The target is a DUF1232 domain-containing protein: METAQIKKIIADQFANPQSALDLRNLLQIVAERAEVVPSHVDLAHGSSFVYNYIEQVPYLLTVAWTSARNVGIETEVKSILHMVESYWIEDDDVIPDSIGIFGIMDDAYCSLLSMQSISDLYRMQTGKHLFPDDLTAANAIMRKIIGEPYTTELDEIVSQAVSEAGVEAAIKLLATPEKQRLLDSEATIWNHGPVGELPVSQLRGLGLIEDS
The starting binder is a 67-residue minibinder: RRRVRRAILRFQFFLDFLRRLKERGEFDEADRARLGKLFDEFESLIRKHGATEEAQPLLDDFRDLLR

Predicted complex (target, then binder):
């Protein structure tokens, strides 16, 4: 897993002043779609969310890899991580510099959606979390920022990759009572990610949160 | 093959963003220059991977927005 290169790609994009401008404009468009008028504070909160979301990718890829090794599904998870990594790193063929932050928003979404999908499969079969982080709310918010039809297409790309890797079948082999007792006796405690949680309430002014 | 599909999708997302900026009256000369550069890069990519027919609708969208 080559997270150092992904960290550099993220840092380079975050240093680009065009990224901040593009993101603010995108968030205004998102707010218009939701028929709300955002304040400057609302836009700052939305930008912070997107930056924090993307910045968590190297950490979550590392956590997912470590967790997969600990439970014995590293082969299947590695194929997904390889594919996700290739999306980030093969920029000389696919990602022109002029596209800015739009060149990594989809990579970040696919990365974190893939990790959450694996964790969801593990929980469905074992009743336990593969890793303690839960990206469900963050992924739903990012889906609204990217918008349709793009998120449906990205979801399908992730779903197909997870299916082809054979992760579900591998997890089913771990779900026996004997296997789970062994894994429980070897459990380890994990560290937190590089950034703290952003309160969901800070995103209401962008129309990203449903009230009830 | 997946890489070409992803590239097309990413470019469509960015084009939709620029189209929305134009509708809002916020599409300036720098955005037009950026679009022109992106069009050249996309066309080069599509030719390199032999995906010209698959990408033709997107290429037409680029040209329309550049007008």
């Amino acid at each position: 897993m080559e997270t150092a290169q992904i960290k550099k790609i993220i840092a380079d994009q975050f240093a680009n002043p065009q990224s901040a401008l593009d993101l603010r404009n995108l968030l205004q468009i998102v707010a218009e779609r939701a028929e709300v008028v955002p304040s400057h504070v609302d836009l700052a909160h939305g930008s912070s969310f997107v930056y924090n979301y993307i910045e968590q990718v190297p950490y979550l890829l590392t956590v997912a890899w470590t967790s997969a090794r600990n439970v014995g599904i590293e082969t299947e998870v590695k194929s997904i991580l390889h594919m996700v990594e290739s999306y980030w790193i093969e920029d000389d063929d696919v990602i022109p510099d002029s596209i800015g932050i739009f060149g990594i928003m989809d990579d970040a979404y696919c990365s974190l959606l893939s990790m959450q999908s694996i964790s969801d499969l593990y929980r469905m079969q074992t009743g336990k979390h593969l890793f303690p982080d839960d990206l469900t709310a963050a992924n739903a918010i990012m889906r609204k920022i990217i918008g349709e039809p793009y998120t449906t297409e990205l979801d399908e790309i992730v779903s197909q990759a997870v299916s082809e890797a054979g992760v579900e079948a591998a997890i089913k082999l771990l779900a026996t009572p004997e296997k789970q007792r062994l894994l429980d006796s070897e459990a380890t405690i994990w560290n937190h990610g590089p950034v703290g949680e952003l309160p969901v309430s800070q995103l209401r002014g962008l129309g990203l949160i449903e009230d009830s | 093959r997946r890489r070409v599909r992803r590239a097309i999708l990413r470019f469509q997302f960015f084009l939709d963003f620029l189209r929305r900026l134009k509708e809002r009256g916020e599409f300036d000369e720098a955005d037009r220059a950026r679009l022109g550069k992106l069009f050249d890069e996309f066309e080069s990519l599509i030719r390199k991977h032999g995906a010209t027919e698959e990408a033709q609708p997107l290429l037409d969208d680029f040209r329309d927005l550049l007008r």

The binder's first two helices covered a site built mostly from target helices, plus the loop from E90 to P96. The site mixed two characters. Acidic residues (D22, E32, E90, D92, D93, D106, D107, E153, E164) lay around greasy or aromatic ones (L26, I29, Y87, I95, P96, I99, F102, I146, Y150). The binder answered with arginines at its edges and with F11, F13, F14 and F17 along helix 1. Every structure and every effect described here was computed from models and interface scores; none was measured in an experiment.

The first round combined two helix 1 substitutions. Following R3H/R20Q, the binder–target complex was predicted to show essentially unchanged binding, and the parent sequence was kept. R3 had touched target E90 and paired with its charge; H3 kept only the touch. Q20 still rested on I29, as R20 had. Histidine is mostly neutral, so the lost charge pair presumably mattered little here.

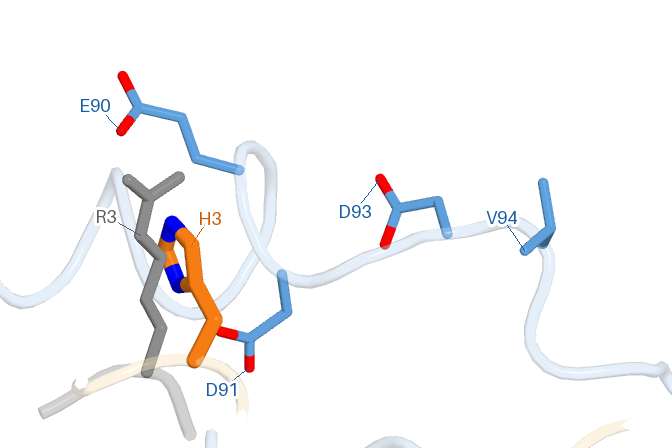
R3H beside target residues E90, D91, D93 and V94, with the old side chain gray, the new one orange and the target blue. In every panel, a dashed line is a polar contact in that particular model; the text counts only contacts that most of the models share.

The second round paired a substitution in helix 1 with one in helix 2. With F17V/L38K, predicted binding weakened greatly, and the parent sequence stayed. F17 had filled a pocket of D22, N25, L26, I29 and F102; V17 reached only I29 and F102. K38 left P96 for S98, and R34 lost its hydrogen bonds to the target backbone. Valine's smaller size probably contributed, though the pair was not separated.

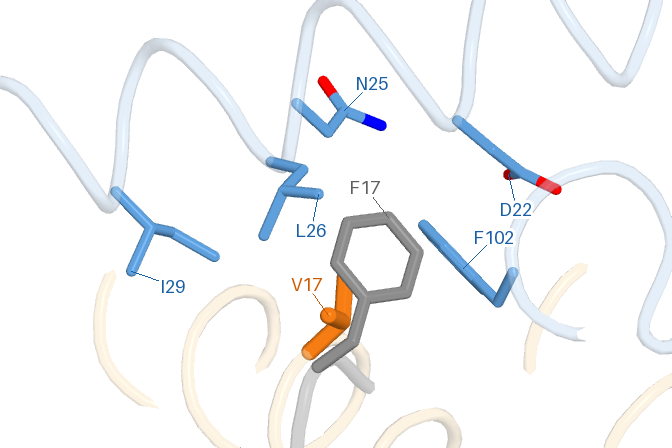
F17V beside target residues D22, N25, L26, I29 and F102.

Next came L21Q in helix 1 and E26D in the loop after it. Predicted binding after L21Q/E26D was weaker, so the parent sequence was retained. Q21 still met target N25, as L21 had, while D26 lost a marginal contact with N25 and Q28. L38 also came away from P96. These modest changes do not clearly explain the result.

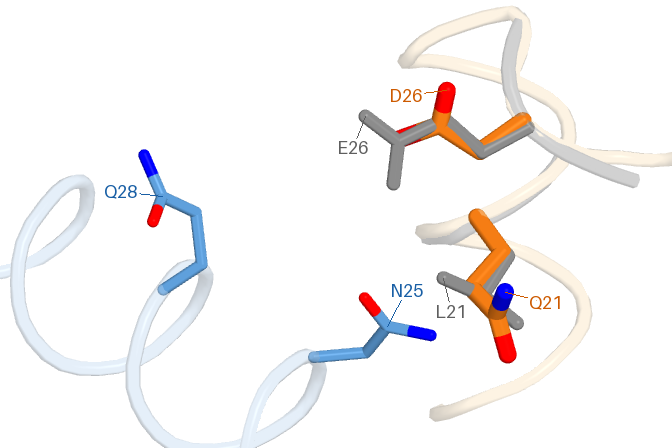
L21Q and E26D beside target residues N25 and Q28.

The fourth round joined R10W, Q12V and R34Y. For R10W/Q12V/R34Y, the predicted direction of binding was steeply downward, and the parent sequence stood. R10 had paired with D106 and D107, the backbone of Q12 had bonded to Y150, and R34 had paired with D22. The model could not place the variant reliably, so its new contacts cannot be read. Removing two positive charges from an acidic site may have contributed.

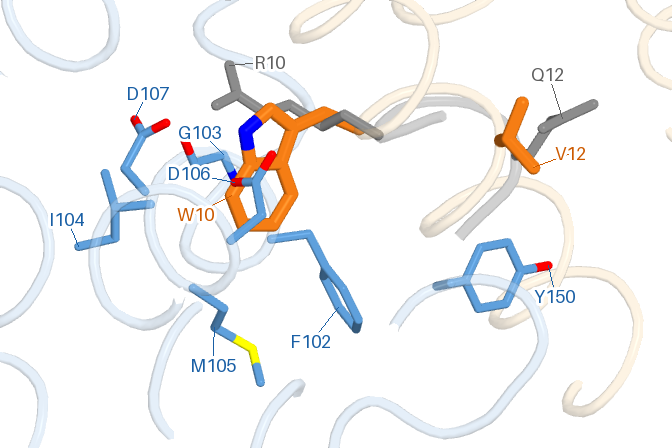
R10W and Q12V, laid onto the earlier design's pose, near target residues F102 to D107 and Y150.

Two helix 1 positions changed in the fifth round. With R6E/F13T, the binder appeared, in the predictions, to bind the target far less tightly; the parent sequence was kept. R6 had paired with D106 and D107; E6 kept Y87 and I157 but not those pairs. F13 had packed against F102, M105, I146 and Y150, where T13 made only faint contact. Losing the aromatic bulk of F13 is a plausible cause, but R6E changed alongside it.

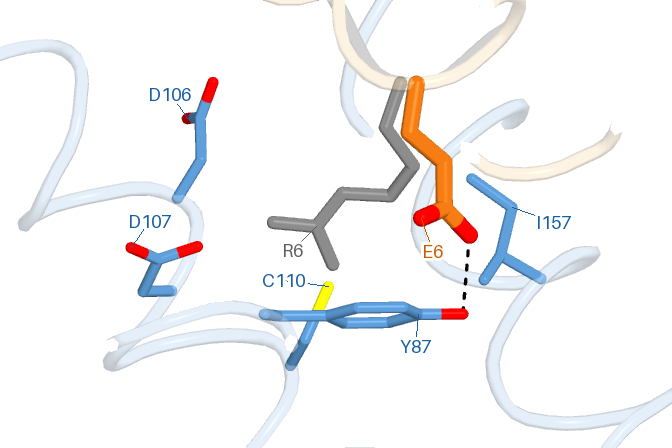
R6E beside target residues Y87, D106, D107, C110 and I157.

The sixth round changed the start of helix 1 and the middle of helix 2. Following R2N/E41D, the complex was predicted to show much the same binding, and the parent sequence carried on. R2 had paired with E164, whereas N2 had no lasting contact. D41 kept both of E41's partners, P96 and S98. Aspartate carries the same charge as glutamate, which fits the preserved contacts.

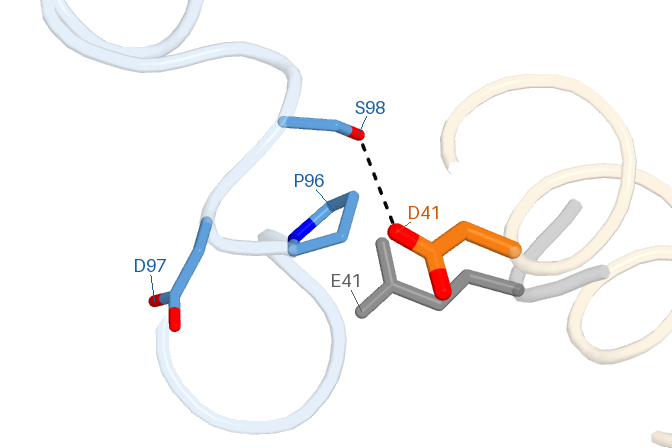
E41D beside target residues P96, D97 and S98.

The seventh round made three substitutions along helix 1. With R6M/F13Y/R24V, predicted binding weakened, leaving the parent sequence in place. M6 kept Y87 and I157 and added L154, but lost the pairs with D106 and D107. Y13 gave up M105 and gained a hydrogen bond to the backbone of I146. R24 had bonded to Q28 and paired with E32; V24 hardly met E32. The loss of two positive charges near acids may have told, though no single substitution can be blamed.

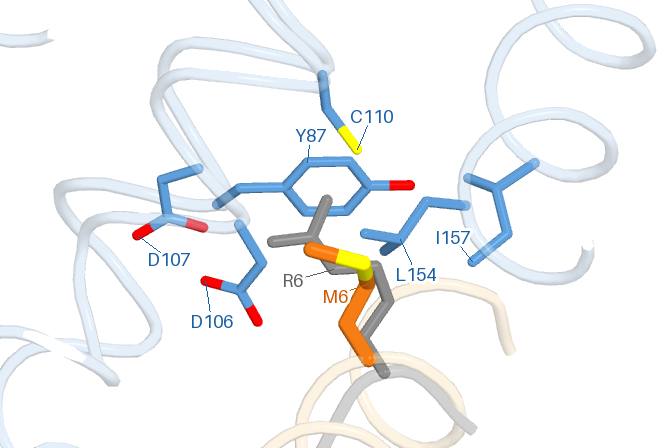
R6M beside target residues Y87, D106, D107, C110, L154 and I157.

Helix 2 alone was altered in the eighth round. Predicted binding after R34Y/K48R was weaker, and the parent sequence remained. R34 had touched Q18, paired with D22 and bonded to the backbone of S98 and I99; Y34 kept only S98. R48 lost K48's pairing with D93. Uncharged tyrosine cannot replace a charge pair with D22, a likely part of the cost.

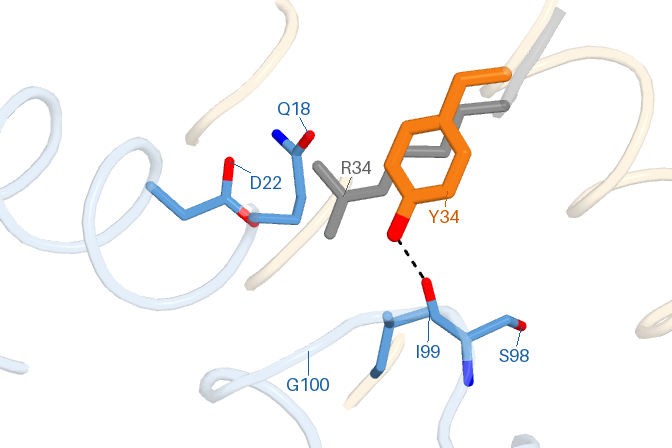
R34Y beside target residues Q18, D22, S98, I99 and G100.

The ninth round made two conservative changes, one per helix. For R10K/L38I, the predicted direction of binding was upward, and this variant became the new parent sequence. K10 kept the pairs with D106 and D107 and the bond to the backbone of G103, but dropped I99. I38 moved from P96 to S98 and I99. Lysine preserves arginine's positive charge, which fits the retained pairs; which substitution helped is unknown.

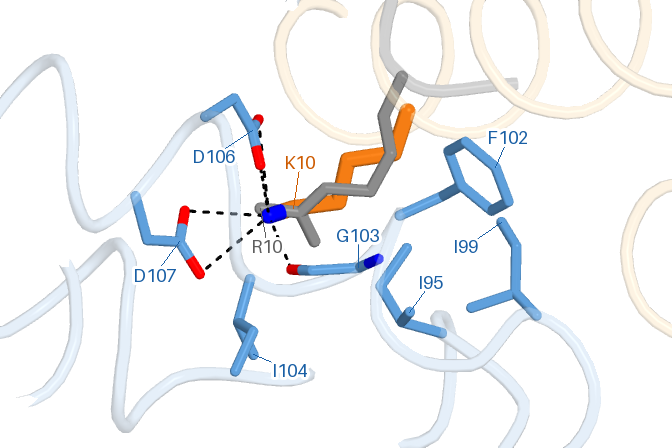
R10K beside target residues I95, I99, F102 to I104, D106 and D107.

The tenth round returned to position 6 and added a loop change. With R6M/E54R, the binder appeared, in the predictions, to bind about as tightly as before, so the parent sequence stayed. In this parent R6 touched only Y87; M6 held Y87 and added L154. Position 54 met nothing on the target before or after. With no charge pair at R6 left to lose, an uncharged methionine was plausibly tolerated.

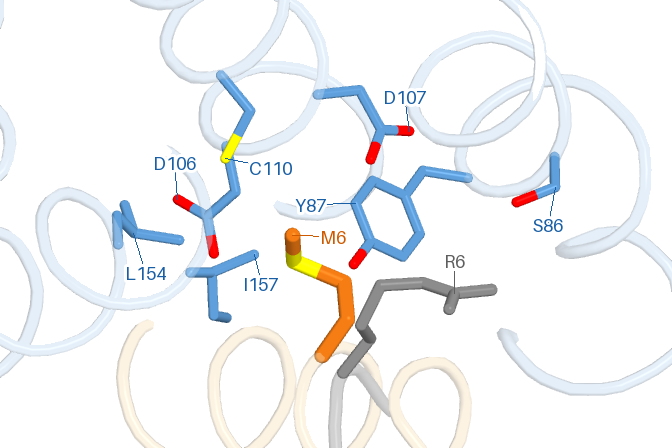
R6M beside target residues S86, Y87, D106, D107, C110, L154 and I157.

Three substitutions across both helices followed. Following R20V/R34K/E41D, the complex was predicted to show impaired binding, and the parent sequence was kept. V20 still rested on I29. K34 only grazed Q18, D22 and S98, losing R34's charge pair and backbone bonds. D41 exchanged P96 for V94 while bonding to S98. Lysine has arginine's charge, so charge alone did not secure position 34.

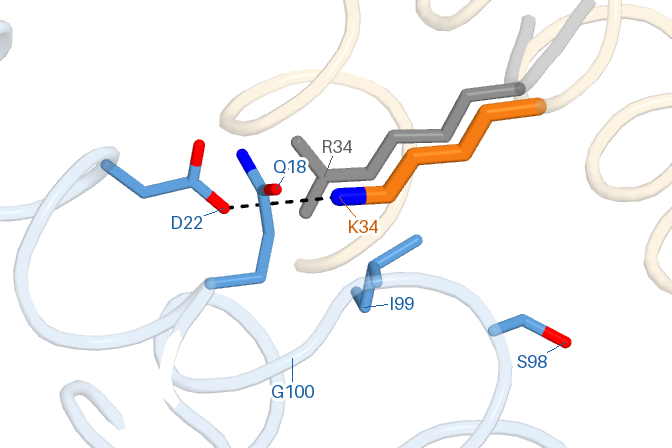
R34K beside target residues Q18, D22, S98, I99 and G100.

The twelfth round put methionine at two helix 1 positions and altered the loop. With R2M/R6M/E26Q, predicted binding held roughly steady, and the parent sequence was unchanged. M2 gained Y87 and I157 where R2 had had no firm partner, and M6 spread over Y87, D106, D107, C110 and L154. Q26 made the same faint contacts as E26. K10 lost its pairing with D106, which may have offset the gains.

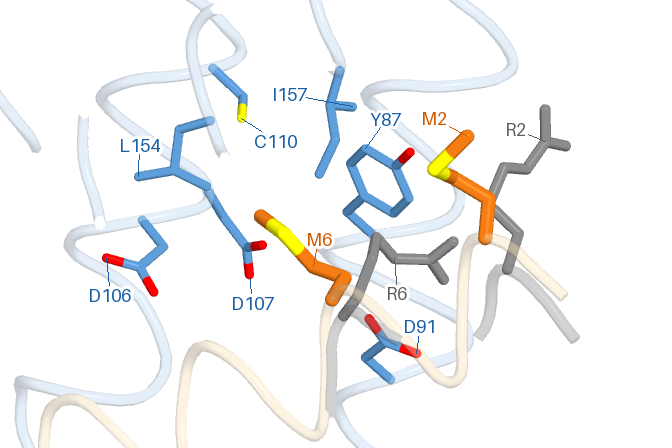
R2M and R6M beside target residues Y87, D91, D106, D107, C110, L154 and I157.

The thirteenth round introduced two glutamates in helix 1 and an arginine in helix 2. Predicted binding after R6E/A7E/K37R was stronger, and the variant became the parent sequence. E6 still touched Y87 but sat near D106 and D107, while E7 met D92 and I95. R37 lost K37's faint contact with S98. Elsewhere, R2 gained I157 and A161, and R3 gained Y87. Like charges normally repel, so the contacts do not explain this gain.

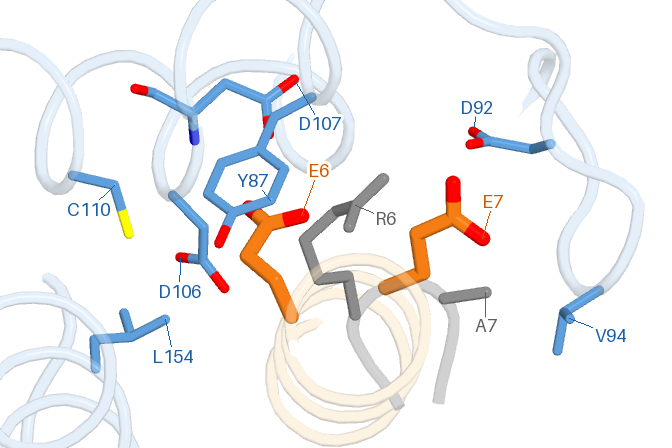
R6E and A7E beside target residues Y87, D92, V94, D106, D107, C110 and L154.

The fourteenth round changed helix 2 and the start of helix 3. For L45Y/P57R, the predicted direction of binding was downward, and the parent sequence held. L45 had packed against I95 and P96; Y45 met D93 instead. Position 57 had no target contact in either version. Giving up a greasy contact for an acidic neighbor probably hurt.

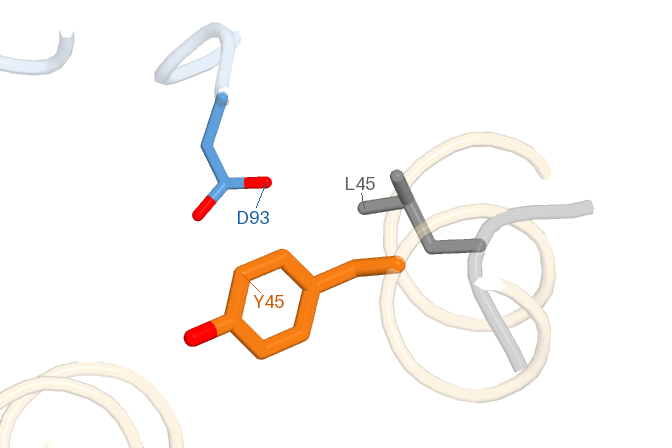
L45Y beside target residue D93, with the old binder laid onto the new pose.

The fifteenth round combined R2W, K10R and L45R. With R2W/K10R/L45R, the binder appeared, in the predictions, to bind less tightly, and the parent sequence remained. W2 kept M83, I157 and A161 but lost R2's pairing with E164. R10 paired with D92 and D107, and R45 with D97, yet R45 gave up I95. The added charge pairs evidently did not compensate, and the contacts do not show why.

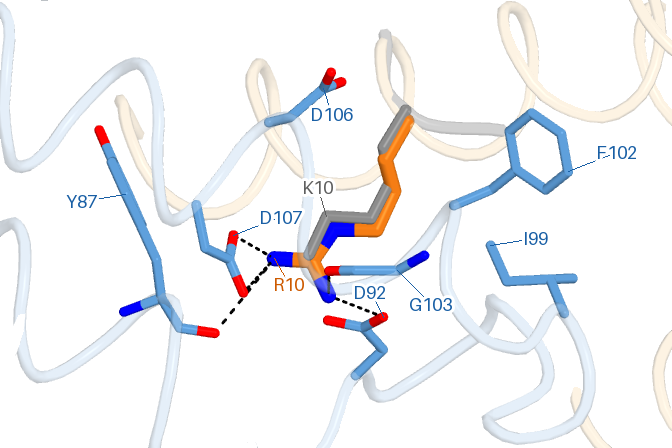
K10R beside target residues Y87, D92, I99, F102, G103, D106 and D107.

The best design overall was therefore the thirteenth-round variant, predicted to bind better than the start and differing from it by R6E, A7E, R10K, K37R and L38I: RRRVREEILKFQFFLDFLRRLKERGEFDEADRARLGRIFDEFESLIRKHGATEEAQPLLDDFRDLLR

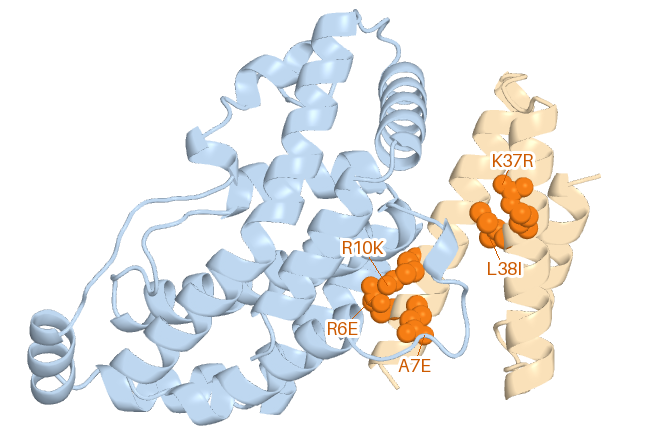
The whole final complex, with the target pale blue, the binder pale orange and the side chains that differ from the start shown as orange spheres.

What the predictions favor is a binder whose helix 1 carries a greasy, aromatic face and whose charges are placed selectively. Position 17 appears to want phenylalanine's bulk against L26, I29 and F102, and position 13 an aromatic ring against F102, I146 and Y150, with phenylalanine preferred to tyrosine. Position 34 favors arginine, beside D22 and S98: tyrosine and lysine there always accompanied weaker predictions. Position 10 wants a positive charge facing D106 and D107, with lysine perhaps better than arginine. In helix 2, position 45 favors leucine against I95 and P96, and position 38 a greasy side chain rather than lysine. Positions 2, 3, 6 and 20 look more forgiving, although glutamate at 6 accompanied both a large loss and a gain. The things to avoid are shrinking the aromatic residues, replacing R34, and trading greasy contacts for polar ones. Because every substitution was tried in company, these remain leanings, not isolated effects.